This site on an ImmA/IrrE family metallo-endopeptidase from Sporomusaceae posed a mixed chemical problem: hydrophobic helix side chains lay among charged residues and loops. A binder had to cover the greasy surface without stranding polar groups away from water. All structures were predicted, and the binding outcomes were computed from their interfaces rather than measured.

Target: MNIPLRIRNLIKRHDTNDPYKIAKELGITVLAVELPERTYGIFKRVLGRKYVLVNDSLPEGIQRFIVAHELGHFLMHPGYSYYRMENRGYYASTKKEEEADQFALLLLKNNM

Starting antibody Fv: VH: QVQLVQSGSELKKPGASVRISCKASGYTSTNSNVNWVRQAPGQGLEWMGWIKTKTGKPTYAQAFTGRFVFSLDTSVNTAYLQINSLEAGDTAVYYCAREPGGKTAAASYWGQGTLVTVSS VL: QSALTQPPSASGSPGQSVTISCTGTSSNRLAILLVSWYQQHPGSAPKLIIYEVFNRPSGVPDRFSGSKSGNTASLTVSGLQAEDEADYYCSSFANVKKMVFGGGTKLTVL

Folding the sequences together gives this model.
């Protein structure tokens, strides 16, 4: 998977690296809500609508990173179950989590 | 430019209290954390916790859940650390540190530090 | 068990490159999320030099670089200069309400 190329094309398509604006353009509603202390964010589909829920206890910079991470899963990992916990989840894929982290880091990287 | 200016050094006896101030000057975001960080002499940095500037809600690291109190006075852009019932082991430099707001998860503005010395 | 492990010291000669590691525990892989690096000279406050793994704040020379692989973040100082002699700390989040510093690395310029 060529994550740097995907990021370049995504930024060009949306004319931004802002994960909130990209989410909006993709029809994804982002909500900052109270979540369990070990949960950073969740991607959910409810009645055909797409949501990213972000833990509102996080600093805004981390919330922004979590939105970018969940976009990575949405774009790269169709059908992947999205639970984000402090510990490794029982069924979490470390490779898919690492890819989504790399996606988020590259999307938010300055001076691209 | 944002600057964090802390109150001056303090010399205290065991059992006393101290309040350290951390005043932000320049423009600031309304939704950031003010972190408090302790550094005992010759030791590393120890995160004590933070207070959210938007809500005034403090979060303490477990070691600091008793005698340590974070507060804000948003009217003057000032955060406070109060240490009650001072012990000799509280001798340290105390830093405040703040995120630039909105864009990063890292404290990029640091106060100059406040030395608190506790001796009998 | 410390949540972030750094070597206690590192050294290099002027002009060389030095890499300082920051490793989370294997049981807490998320402790290495959005790693930052701070430089502290004696008697001074820490200064942020890397945030979000590899971003430099304005005014930080490009000879400071950061990277991450798995559960280990790294700070590389290339073209080592005498003024780089300092203590270096990594930091990250252990969970949504807990930030942590590494134990620090004393960098000596020989």
């Amino acid at each position: 998977m060529n994550i740097p190329l995907r990021i370049r094309n995504l930024i060009k398509r949306h004319d931004t690296n802002d994960p909130y604006k990209i989410a909006k353009e993709l029809g994804i509603t982002v909500l900052a809500v109270e979540l369990p202390e070990r949960t950073y964010g969740i991607f959910k589909r409810v009645l055909g609508r797409k949501y990213v829920l972000v833990n509102d206890s996080l600093p805004e910079g981390i919330q922004r990173f979590i939105v970018a991470h969940e976009l990575g899963h949405f774009l790269m990992h169709p059908g992947y179950s999205y639970y984000r916990m402090e510990n490794r989840g029982y069924y979490a894929s470390t490779k898919k989590e690492e890819e989504a982290d790399q996606f988020a880091l590259l999307l938010l990287k300055n001076n691209m | 430019q944002v600057q964090l200016v802390q109150s001056g050094s303090e010399l205290k006896k065991p059992g006393a209290s101290v309040r350290i101030s951390c005043k932000a000057s320049g423009y600031t975001s309304t939704n950031s954390n003010v972190n408090w960080v302790r550094q005992a002499p010759g030791q590393g940095l120890e995160w004590m916790g933070w207070i959210k500037t938007k809500t005034g809600k403090p979060t303490y690291a477990q070691a600091f859940t008793g005698r340590f109190v974070f507060s804000l006075d948003t009217s003057v852009n000032t955060a406070y650390l109060q240490i009650n019932s001072l012990e000799a082991g509280d001798t340290a430099v105390y830093y405040c540190a703040r995120e630039p707001g909105g864009k990063t998860a890292a404290a990029s503005y640091w106060g100059q530090g406040t030395l608190v010395t506790v001796s009998s | 068990q410390s949540a972030l492990t750094q070597p206690p010291s590192a050294s290099g000669s002027p002009g060389q490159s030095v890499t300082i590691s920051c490793t989370g525990t294997s049981s807490n892989r998320l402790a290495i999320l959005l790693v930052s690096w701070y430089q502290q000279h004696p008697g001074s406050a820490p200064k942020l030099i890397i945030y979000e793994v590899f971003n430099r704040p304005s005014g930080v020379p490009d000879r400071f670089s950061g990277s991450k692989s798995g559960n280990t973040a790294s700070l590389t100082v290339s073209g080592l200069q005498a003024e780089d002699e300092a203590d270096y700390y990594c930091s990250s989040f252990a969970n949504v309400k807990k930030m942590v510093f590494g134990g620090g690395t004393k960098l000596t310029v020989l």

Numbering is sequential along each chain. Binder residues carry HC (heavy chain) or LC (light chain), and unprefixed residues are the target's. Initially, HC lay against Pro59 to Ile62, while LC reached from Glu37 across Phe65 to Asn110.

## Design 1

LC L34K + LC N55G came out far behind the start in the prediction. LC Leu34 had covered Ile62 and Phe65, and LC Asn55 had hydrogen-bonded to the Asn110 backbone. The new complex could not be placed reliably, so burying a charge and losing that bond were only possible causes.

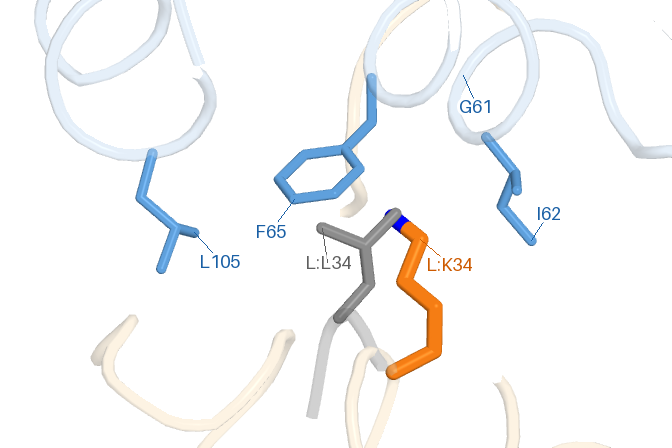
LC L34K near Ile62 and Phe65, with the old side chain gray, the new orange and target residues blue. These views use one predicted model apiece and draw its polar contacts as dashes; the discussion ignores those that don't recur across predictions.

## Design 2

With HC N33F + LC L33G, the modelled interface improved. HC Phe33 covered Leu58 and Pro59, plausibly a better hydrophobic match than asparagine, which had only grazed Pro59. LC Gly33 surrendered most contact with Phe65, but LC Ile32 settled against that ring and Tyr40. This became the baseline.

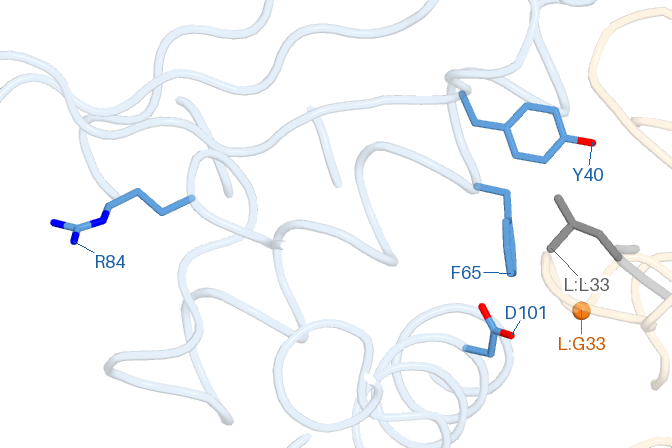
LC L33G near Tyr40, Phe65 and Asp101.

## Design 3

HC K103W + LC I32Y + LC L34V + LC N95Y was expected to be a weaker binder. HC Trp103 removed a positive charge beside Arg64, LC Val34 added Ile62, and LC Tyr95 hydrogen-bonded to the Arg38 backbone. Losses may have outweighed these gains: LC Tyr32 left Tyr40, Ile62 and Phe65, and LC Asn55 lost a hydrogen bond to the Leu108 backbone.

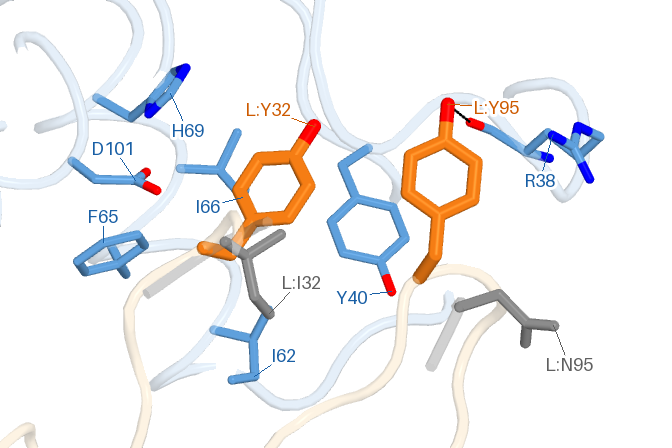
LC I32Y + LC N95Y near Arg38, Tyr40 and Phe65.

## Design 4

After HC G102D + LC F54T, the modelled interface deteriorated. HC Asp102 lost glycine's backbone hydrogen bond with Gly61 and brought an acid near Glu60. LC Thr54 gave up the ring's packing against Leu105 and Lys109. A new salt bridge from LC Arg29 to Glu98 apparently did not compensate.

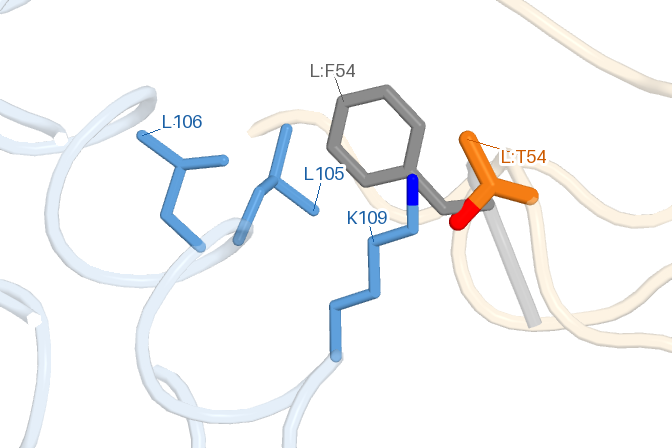
LC F54T near Leu105, Leu106 and Lys109.

## Design 5

HC G102R + HC K103D + LC L30G + LC V96F came out ahead in the prediction. HC Arg102 lay against Glu60, HC Asp103 replaced a like charge beside Arg64, and LC Glu52 gained a salt bridge to Arg64, suggesting better charge matching. LC Phe96 traded Tyr40 and Leu58 for Glu37 and Arg38, while LC Gly30 lost only a faint contact. All four changes entered the baseline, their separate contributions unknown.

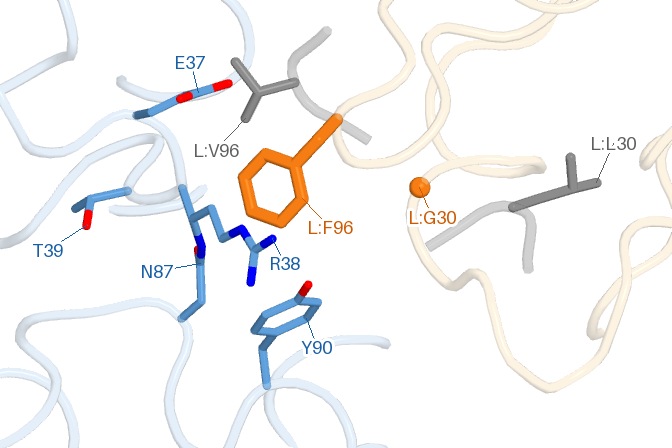
LC V96F + LC L30G near Glu37 and Arg38, with the old binder overlaid on the new pose.

## Design 6

The prediction put HC G101K + HC R102Y + LC Y51W + LC N95R behind the baseline. HC Tyr102 left Glu60, LC Trp51 lost tyrosine's hydrogen bond to Asn110, and neither new positive charge found a partner. The binder shifted, bringing HC Asp103 near the like-charged Glu60 and breaking the bond from LC Asn55 to Leu108.

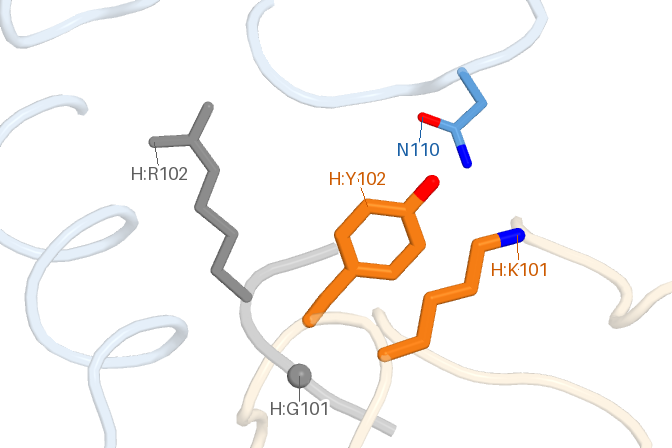
HC R102Y + HC G101K with Asn110, the old binder overlaid on the new pose.

## Design 7

LC R29F + LC L34I + LC Y51S + LC F96I gave a weaker predicted binder. LC Ile96 spread along Glu37 to Tyr40, and LC Ile34 added Ile62. Polar losses perhaps mattered more: LC Phe29 exchanged a salt bridge to Asp101 for Tyr40 contact, LC Ser51 missed Asn110, and LC Glu52 parted from Arg64.

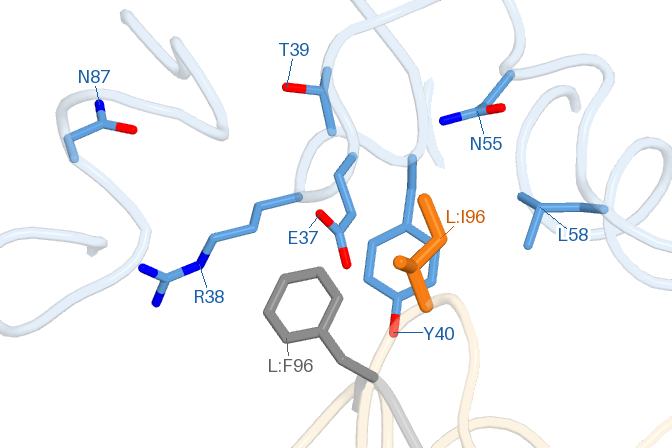
LC F96I near Glu37, Arg38, Tyr40 and Leu58.

## Design 8

With HC F33Y + LC L34N + LC E52S + LC N55T, the modelled interface deteriorated sharply. HC Tyr33 added hydrogen bonds to the Ser57 and Leu58 backbone, and LC Asn34 kept Phe65. However, the pose moved, LC Ser52 lost the Arg64 salt bridge, and LC Thr55 lost the bonds to Leu108 and Asn110, probably loosening that edge.

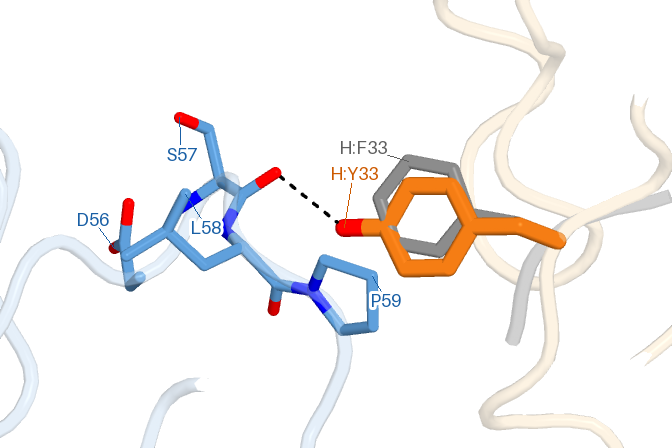
HC F33Y near Ser57, Leu58 and Pro59.

## Design 9

HC A105P + HC A107G + LC F93L + LC F96V fell behind in the prediction. HC Pro105 lost alanine's contacts with Gly61 and Ile62, and LC Leu93 released Leu58, although LC Val96 reached it. HC position 107 had no stable contact either way, so any effect there was presumably through loop shape.

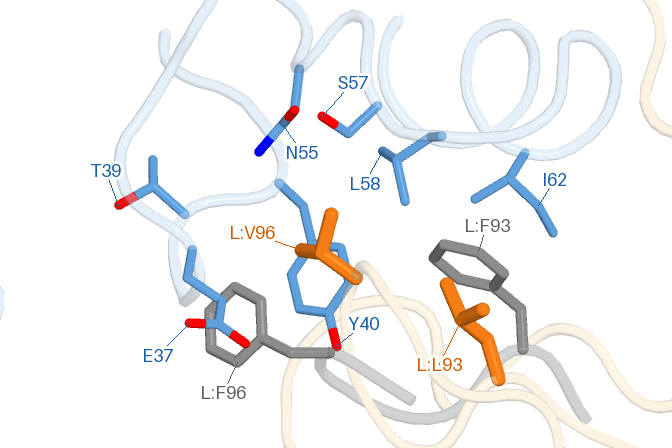
LC F96V + LC F93L near Tyr40, Leu58 and Ile62, with the old binder overlaid on the new pose.

## Design 10

LC E52W + LC F96Y was expected to bind more weakly. LC Tyr96 moved from Glu37 and Arg38 to Tyr40. LC Trp52 met Gly61, Phe65 and Leu108, but this bulk seemed a poor exchange for the Arg64 salt bridge, and LC Asn55 again lost its Leu108 bond.

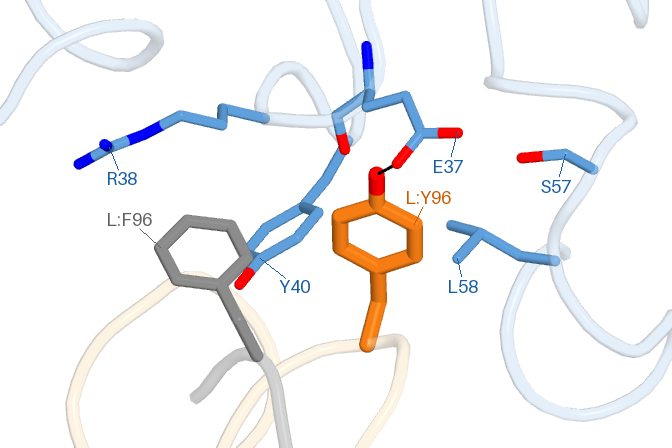
LC F96Y near Glu37, Arg38 and Tyr40, with the old binder overlaid on the new pose.

## Design 11

HC R102Y + LC N55T came out far behind in the prediction. HC Tyr102 left Glu60 to hydrogen-bond with Asp18 and lie against Tyr20 and Arg64. LC Thr55 lost the backbone bonds at Leu108 and Asn110, suggesting that a branched alcohol could not stand in for asparagine's amide.

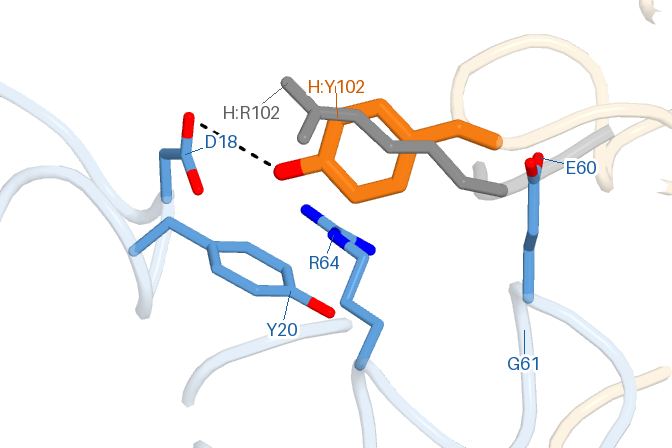
HC R102Y near Asp18, Tyr20, Glu60 and Arg64.

## Design 12

LC S27I + LC G33F left the modelled interface about level with the baseline, which was kept. LC Ile27 lost a glancing contact with Tyr91. LC Phe33 reached Phe65, which glycine had not, and the contacts did not explain why this brought no gain.

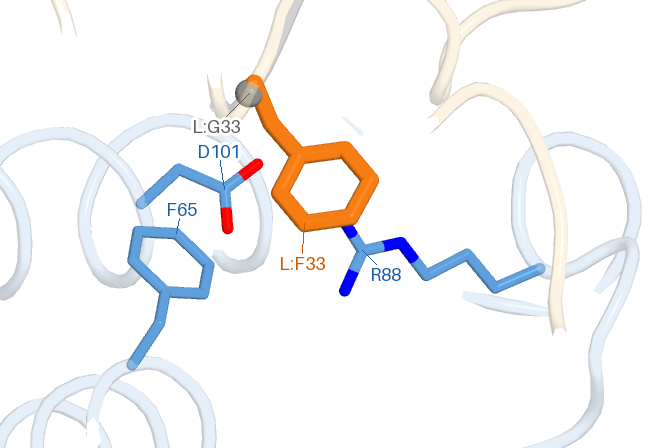
LC G33F near Phe65, Arg88 and Asp101.

## Design 13

HC A105Y + LC F93Y roughly tied in the prediction and was not retained. HC Tyr105 left Gly61 and Ile62, while LC Tyr93 kept Ile62 but lost Tyr40 and Leu58. New packing of LC Phe96 against Ile62 and Phe65 may have compensated.

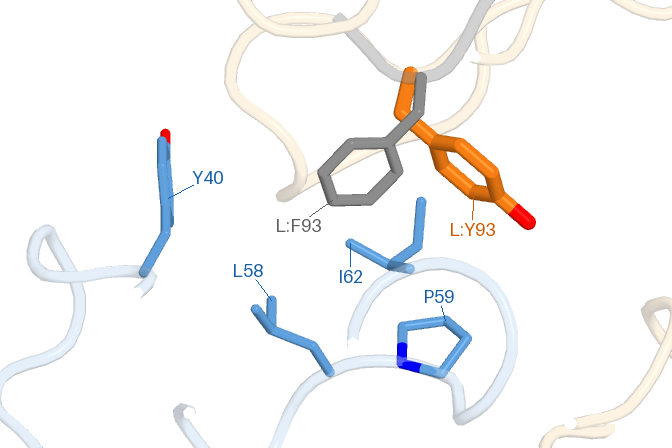
LC F93Y near Tyr40, Leu58 and Ile62.

## Design 14

HC G101H + HC A105N + LC L34T + LC A94M was expected to bind about as well, so the baseline stood. LC Thr34 preserved the Phe65 contact, and HC His101 and LC Met94 remained peripheral. HC Asn105 lost Gly61 and Ile62, perhaps offset by HC Glu99 meeting Pro59.

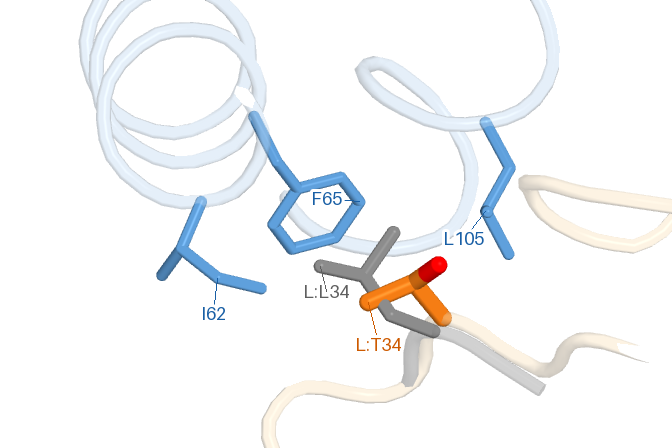
LC L34T near Ile62, Phe65 and Leu105.

## Design 15

After LC G33V + LC Y51F, the modelled interface improved. LC Val33 rested against Phe65 and Asp101, whereas glycine had only brushed Leu105. LC Phe96 also gained Ile62 and Phe65, and LC Lys97 bonded to the Glu37 backbone. These gains plausibly outweighed the Asn110 hydrogen bond lost by LC Phe51. Both changes joined the baseline.

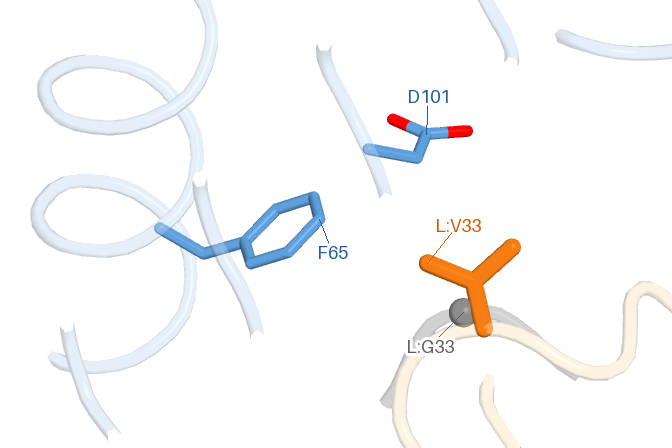
LC G33V near Phe65 and Asp101.

## Design 16

LC F93L + LC N95S made little difference to the prediction and was set aside. LC Leu93 kept Ile62 and added Tyr40, while LC Ser95 lost a Tyr40 hydrogen bond and Glu86 contact. LC Phe96 left Ile62 and Phe65 as LC Leu34 gained Ile62, apparently an even exchange overall.

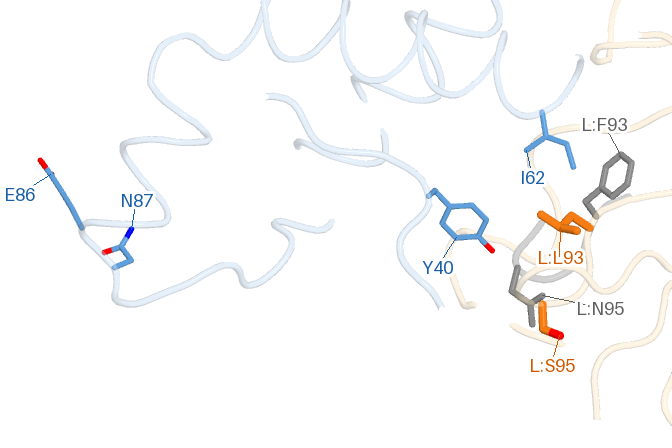
LC F93L + LC N95S near Tyr40, Ile62 and Glu86.

## Design 17

HC F33I + LC R29K + LC I32L + LC F93V was expected to be a weaker binder. HC Ile33 held Pro59 but lost Leu58, a possible cause. LC Val93 kept Ile62, LC Lys29 no longer sat near the like-charged Arg88, and LC Leu32 stayed out of contact.

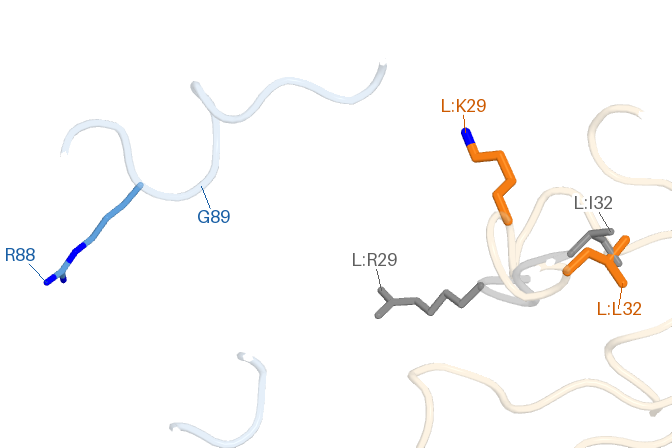
LC R29K + LC I32L with Arg88 and Gly89.

## What the predictions favored

Design 15 was the best overall, far ahead of the start in the prediction. It carried HC N33F + HC G102R + HC K103D + LC L30G + LC L33V + LC Y51F + LC V96F.

Final sequence: VH: QVQLVQSGSELKKPGASVRISCKASGYTSTNSFVNWVRQAPGQGLEWMGWIKTKTGKPTYAQAFTGRFVFSLDTSVNTAYLQINSLEAGDTAVYYCAREPGRDTAAASYWGQGTLVTVSS VL: QSALTQPPSASGSPGQSVTISCTGTSSNRGAIVLVSWYQQHPGSAPKLIIFEVFNRPSGVPDRFSGSKSGNTASLTVSGLQAEDEADYYCSSFANFKKMVFGGGTKLTVL

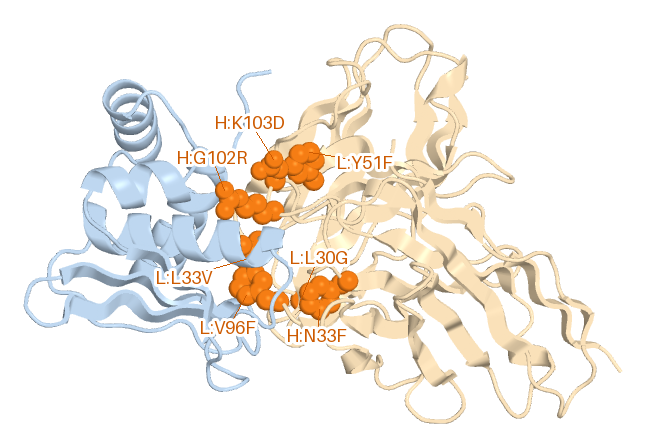
The final complex, with the target pale blue, the binder pale orange and side chains differing from the start as orange spheres.

Because changes always came in groups, preferences at single positions remained inferences. The predictions favored a hydrophobic center, with HC Phe33 over Leu58 and Pro59, compact LC Val33 against Phe65, and LC Phe96 among Tyr40, Ile62, Phe65 and Ile66. Beside it, they favored an aromatic LC Phe54 over Leu105 and Lys109, basic HC Arg102 by Glu60, and an acid facing Arg64, supplied first by LC Glu52 and finally by HC Asp103.

The most consistent preference was for the amide of LC Asn55, bonded to the Leu108 and Asn110 backbone: every design replacing it fell far behind. LC positions 34 and 93 and HC position 105 tolerated some variation, and the hydroxyl of LC Tyr51 was dispensable. The predictions argued against replacing LC Asn55 or LC Glu52, putting lysine against Ile62 and Phe65, or adding bulk at the expense of the polar contacts at Arg64 and Leu108.